Interviewer: This site on the DNA polymerase III epsilon subunit is mostly loops, mixing exposed backbone, arginines, aromatic rings and aliphatic patches. How does a 66-residue minibinder satisfy both polar and greasy groups?

The target sequence: MNCGAVNNYGSLYCSGCNKLFSDSKHYYLFIDTETSGLPRSRYAPYTDTTNWPRVVQIAWMLCDQTGNILSSEEHIIRPEGFVIPFDAQNIHGISNERAHSEGKDLEFVLRRFSSDINRSTHLIAHNLDFDFNVIGAEFVRKGIENRMTLLNRFCTMIGTTEYCQIPGGQYEFKWPSLIELHYTLFNTTFEEKHDAMHDVKICKECFFELKNRGII

The starting binder: MNLYVDIDGFDDLDSFIDHLDFFFRLMGASDYFKEMIDELNSSDPKTDEEKLEFLKELYIKYKKKL

Predicted starting complex, target first:
């Protein structure tokens, strides 16, 4: 926000704020999680904490408008009051033993995440509603304000379903996997690594390519 | 994203049906869900509890195809 004020004689600046009314920059916060499972209902609010699974690993990357990385963090979360189910471990590769020995305190990680949320304008993920609510439930469990609610949201899965146009069986189009979205944009594939930061990086690449093409 | 279904966490038929629809759609296998519903309708269990248990068994069967 700028306002006109005299700094020296004849200046048309606001001395307290030198910002234009429409001076908004975009800061993109990409996220991904590995969790203990699925929610009972995808329609429940994140404040219904018994509905939402627990975060086992979180990754985020904060980028400016040109894709420069301003911050990048990945953390395994020490389980509190739950055991990572075997089915979940089989998917993401994080055992209870590893999560307890290498995992960080949830509140510590959430406060670091909040610091980067506060620097952000947009929240982006592949299947964003899931990550938003799972992390939101963790904020509620710790009594920390969920400031993700202040960010503009973009889901790279839902937001590209019509663009990818992959036949969806009983649905007109299927929801593209991250691999399918990446293939649509780059004509290349990648190995699944079951690694939240790897998925964040791919999601970021897809997002900026979509912007470059004018699709979003 | 790494997801799985905790079938023991469901005791309501409509909630479980919605969950299975979402899960198989997310996995790119929505036709499996359609087949599961067709099998349920063909078997025609009498109560919601019987339908729920039938679907839990079908989930285990179709999950193996993923």

Designer: The structures here are computed, so every effect on binding is a prediction rather than a measurement. We compare each candidate with the reference, the best binder so far.

Interviewer: What does N2T+V5M+F10M do to the starting binder?

Designer: Computed binding is about unchanged, so the reference stays. Thr2 still touches target Ile91 but loses Asn2's hydrogen bonds to target Glu34 and His194. Met5 leans on target Leu38, which valine only grazes, and Met10 replaces phenylalanine against target Arg40. Binder His19 also gains contacts, so gains may offset losses.

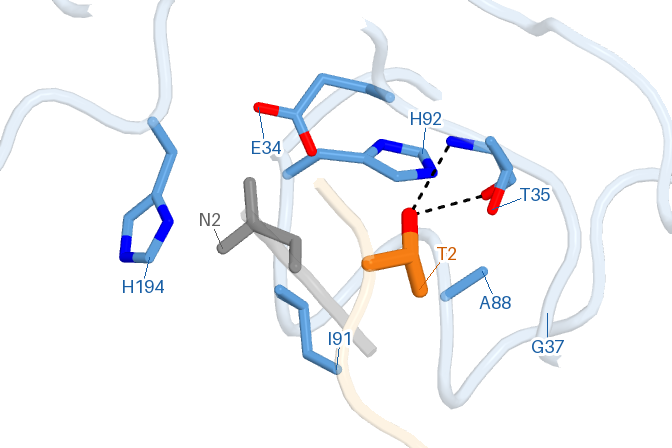
N2T near target Glu34, Ile91 and His194, with the old side chain gray, the new one orange and target residues blue. Here and below, any dashes link polar atoms that lie close in one sampled model; some don't hold up in repeat predictions, and the text doesn't count them.

Interviewer: What about R25Q?

Designer: It is expected to hurt badly. Arg25, in the binder's first helix, lies against target Tyr171 and Trp175, and with glutamine the binder has no reliable placement. I infer that those rings favor arginine's flat, positively charged tip over a shorter, neutral amide.

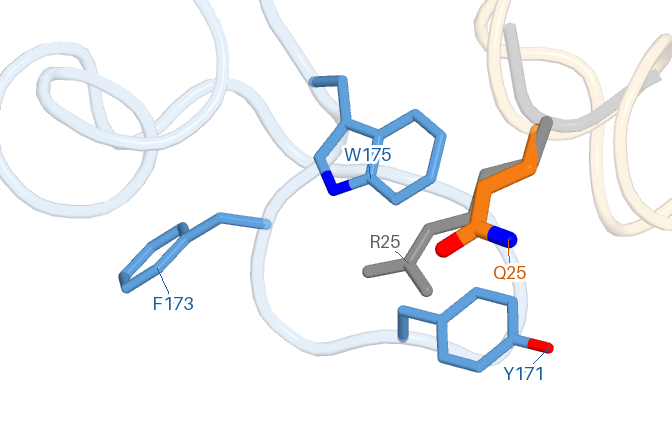
R25Q beside target Tyr171, Phe173 and Trp175.

Interviewer: And D21Y+L26M+G28W?

Designer: Computed binding goes down sharply. In the reference, binder Asp21 hydrogen-bonds to target Tyr171, Leu26 rests against target Met157 and Trp175, and Gly28 skims target Lys174. Added bulk may crowd this region, but the candidate's placement is uncertain, and no single swap can be blamed.

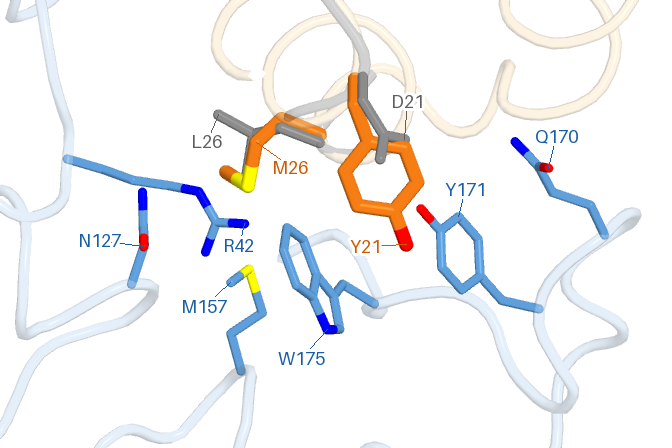
D21Y+L26M overlaid on the reference pose, near target Met157, Tyr171 and Trp175.

Interviewer: How does F10D+S30L fare?

Designer: The predicted effect is negative. It removes the binder's ring against target Arg40, along with the second-helix serine that hydrogen-bonds to the backbone of target Gly168. Without a dependable model of the complex, either could be responsible.

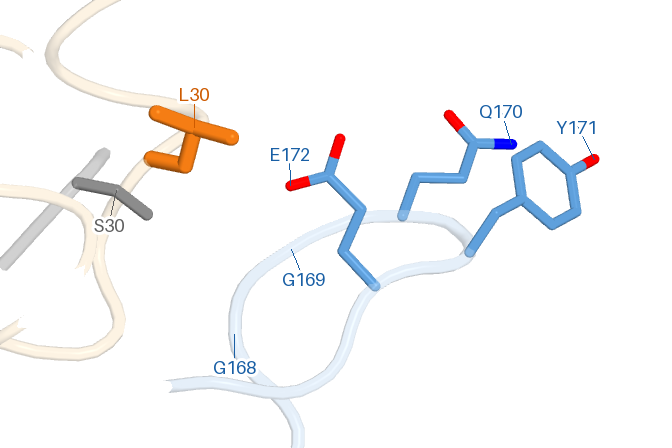
S30L beside target Gly168, Gln170 and Tyr171.

Interviewer: What happens with Y4L+G9W+R25W?

Designer: It is predicted to bind much more weakly. Binder Tyr4 normally hydrogen-bonds to the backbone of target Ser36 and nestles among target Gly37, Pro85, Asp87, Ala88 and Ile91. Leucine's side chain cannot make that bond. The binder also loses Arg25 and the flexible Gly9 near target Arg40. No clear arrangement emerges to separate these effects.

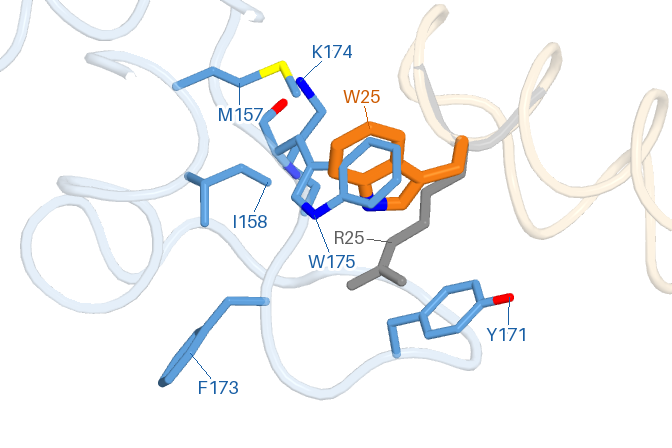
R25W overlaid on the reference pose, near target Tyr171 and Trp175.

Interviewer: And N2R+D31H+F33Y?

Designer: That is expected to hurt. Arginine may be too long to reproduce Asn2's hydrogen bonds, while binder Asp31 and Phe33 only brush the target loop around Gln170. The new contacts are too uncertain to establish a cause.

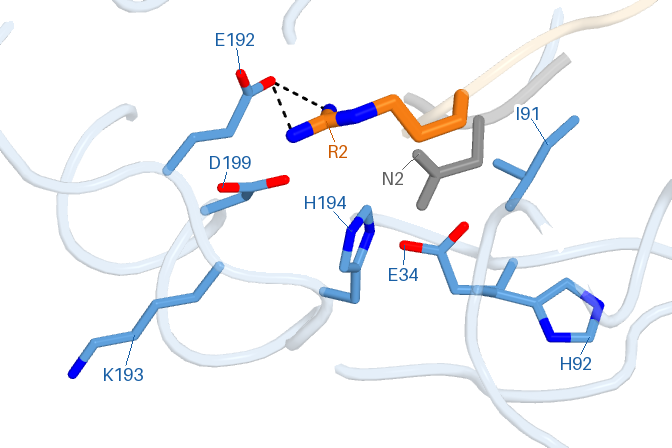
N2R near target Glu34, Ile91 and His194.

Interviewer: What does F10W+S15Q do?

Designer: Computed binding goes up, and this becomes the reference. Trp10 keeps a ring against target Arg40, and Gln15 reaches that arginine from the first helix, where serine makes no lasting contact. Binder Asp6 adds a salt bridge to it, and binder Asp8 a backbone hydrogen bond. Surrounding the arginine plausibly helps, though neither swap is isolated.

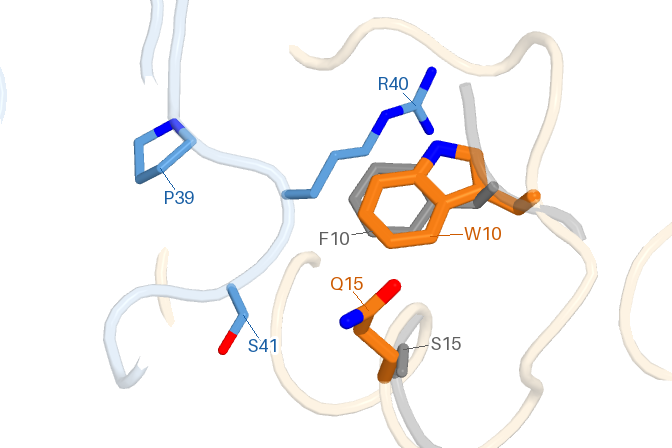
F10W+S15Q around target Pro39, Arg40 and Ser41.

Interviewer: From there, what about W10F+R25V?

Designer: The predicted effect is strongly negative. Position 10 merely regains its earlier ring, so I suspect Val25, which is short and uncharged. The binder cannot be placed reliably enough to confirm that.

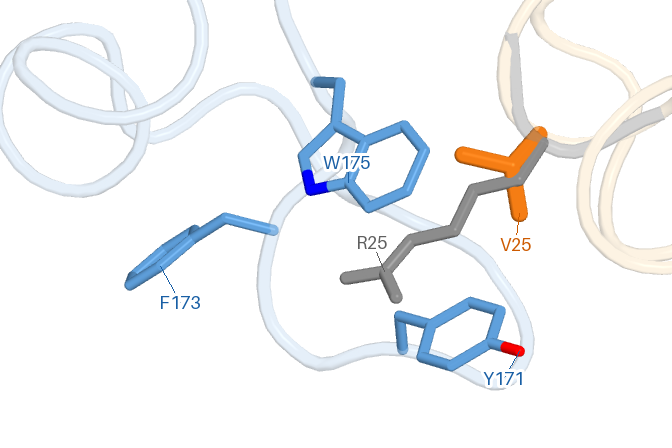
R25V overlaid on the reference pose, beside target Tyr171 and Trp175.

Interviewer: And D6N+R25P?

Designer: Computed binding falls steeply. Asn6 lacks the charge for a salt bridge with target Arg40, while proline removes Arg25 and may distort the binder's helix. Both explanations are inferences, as the bound geometry is unresolved.

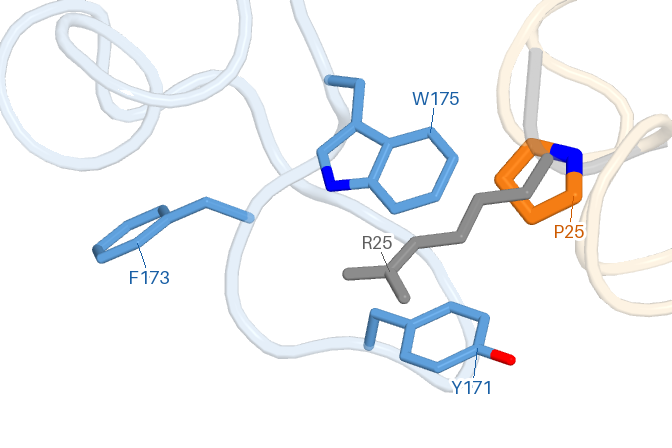
R25P overlaid on the reference pose, near target Tyr171, Phe173 and Trp175.

Interviewer: What does S30L do alone?

Designer: It is expected to hurt greatly. In this reference, binder Ser30 bonds to the backbone of target Gly168, uses its own backbone to bond to target Gln170, and touches target Tyr171. Leucine only grazes target Gly168 and Glu172. Binder Asp21 and Arg25 also lose hold of that tyrosine, suggesting that the small, polar serine seats the whole target loop.

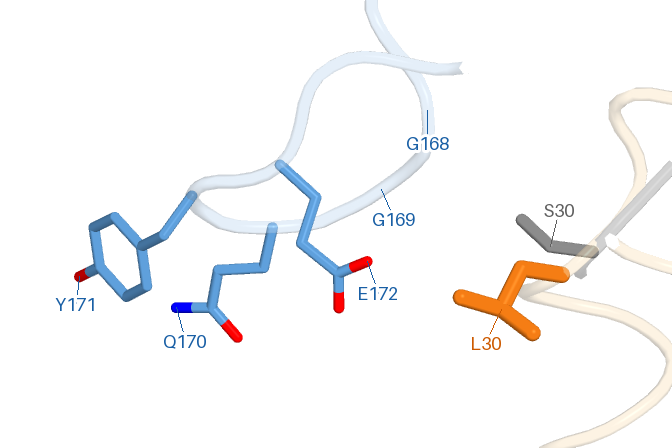
S30L near target Gly168, Tyr171 and Glu172.

Interviewer: How about M1R+R25F?

Designer: Much weaker binding is predicted. The swaps replace binder Met1, which touches target Asn127, and put a neutral ring where Arg25 meets the target's aromatics. No trustworthy complex is available to apportion the loss.

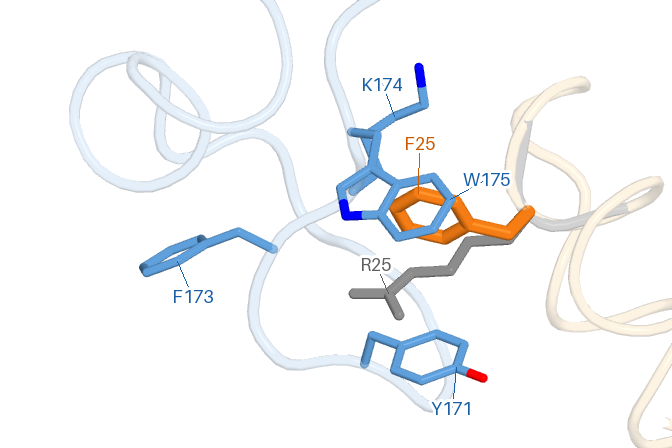
R25F overlaid on the reference pose, beside target Tyr171 and Trp175.

Interviewer: And G9Q+W10F+F22W?

Designer: This candidate is predicted to bind more tightly and becomes the reference. In the first helix, Trp22 keeps phenylalanine's contacts with target Arg42 and Trp175 and extends to target Leu38 and Pro39. Binder Gln9 now joins position 10 against target Arg40, although binder Asp6 loses its salt bridge. Binder Tyr4 releases target Ser36 and Ile91 and gains a backbone bond to target Leu38. Trp22's broader ring may fill the site better, but the swaps share the credit.

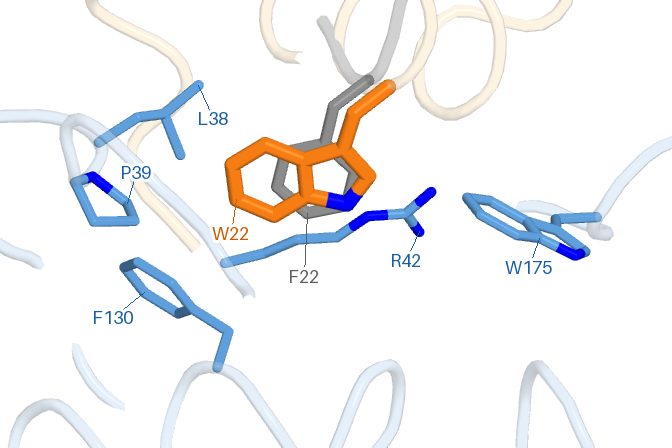
F22W among target Leu38, Pro39, Arg42 and Trp175.

Interviewer: What does R25Y do to that reference?

Designer: Computed binding drops a long way. Arginine's contacts with target Tyr171 and Trp175 give way to an unsettled complex. Since this swap comes alone, it suggests that a flat ring cannot replace arginine's combination of reach and charge.

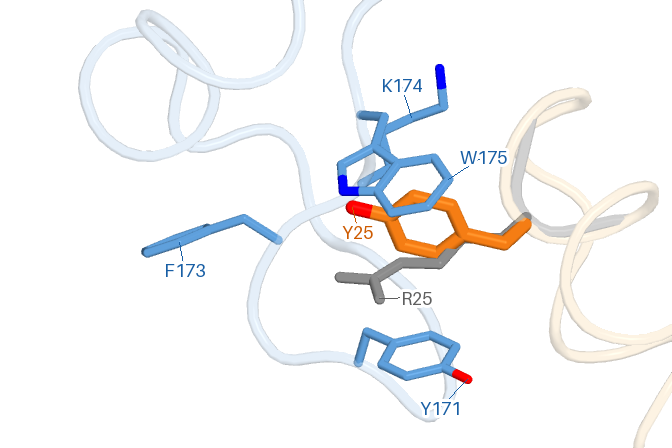
R25Y overlaid on the reference pose, near target Tyr171, Lys174 and Trp175.

Interviewer: And F10Y+R25E+D31S?

Designer: The predicted effect is large and negative. Glu25 still touches target Trp175 but loses target Tyr171, as does binder Asp21. Ser31 gives up aspartate's contact with target Gly169 and its hydrogen bond to the backbone of target Gln170. Tyr10 adds a bond to the backbone of target Arg40, apparently too little to compensate.

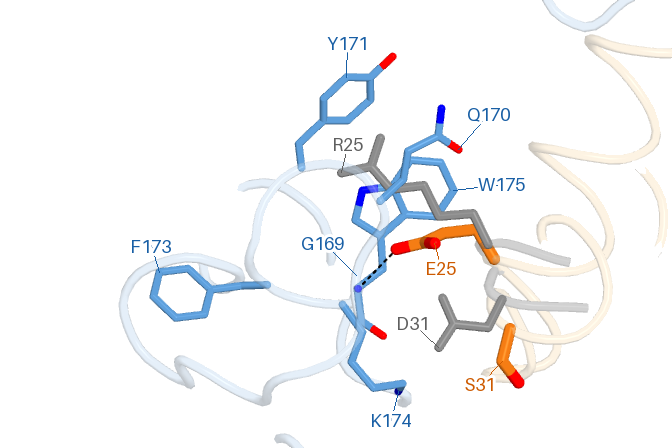
R25E+D31S near target Gly169, Gln170, Tyr171 and Trp175.

Interviewer: What about L3F?

Designer: It is expected to help, and is kept. Like leucine, Phe3 sits against target Leu38 from the binder's opening loop. Its neighbors change partners: Tyr4 recovers target Ser36 and Ile91, and Asn2 meets that isoleucine but loses a bond to target Thr35, while Met1 leaves target Asn127 and Phe130. The larger ring may seat this loop more favorably.

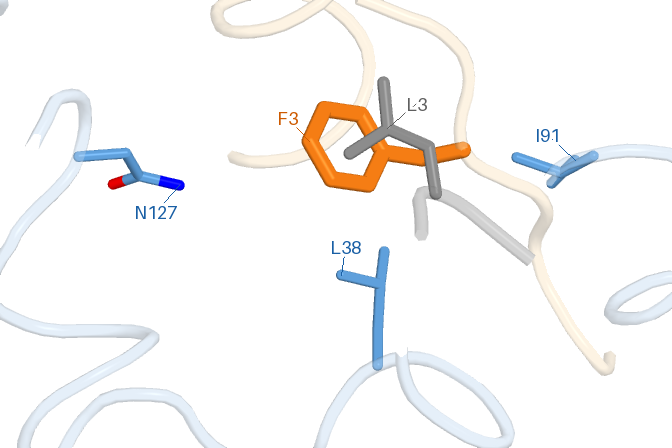
L3F near target Leu38, Ile91 and Asn127.

Interviewer: Which candidate is best overall?

Designer: The one carrying L3F+G9Q+S15Q+F22W, with position 10 back at phenylalanine. It is predicted to bind much more tightly than the start.

Its sequence: MNFYVDIDQFDDLDQFIDHLDWFFRLMGASDYFKEMIDELNSSDPKTDEEKLEFLKELYIKYKKKL

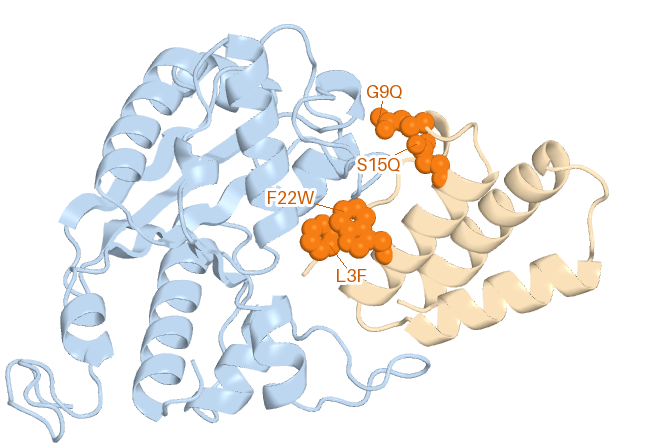
The whole final complex, with the target pale blue, the binder pale orange and side chains that differ from the start as orange spheres.

Interviewer: So what does this target want from a binder?

Designer: The predictions favor arginine at binder position 25, against target Tyr171 and Trp175, and a small hydrogen-bonding serine at 30. Nearby, binder Asp21 and Asp31 bond to the same target loop, and Leu26 offers a hydrophobic surface to target Met157 and Trp175.

They also favor aromatic binder residues along the target's Ser36 to Arg42 stretch: Phe3, Tyr4 and Trp22, though only Phe3 has support from an isolated swap. Binder His19 bonds to that stretch's backbone, Asp18 pairs with target Arg42, and Gln9 and Phe10 cover target Arg40, with position 10 appearing fairly tolerant.

The predictions argue against replacing binder Arg25, even with an aromatic, and against leucine's bulk at position 30.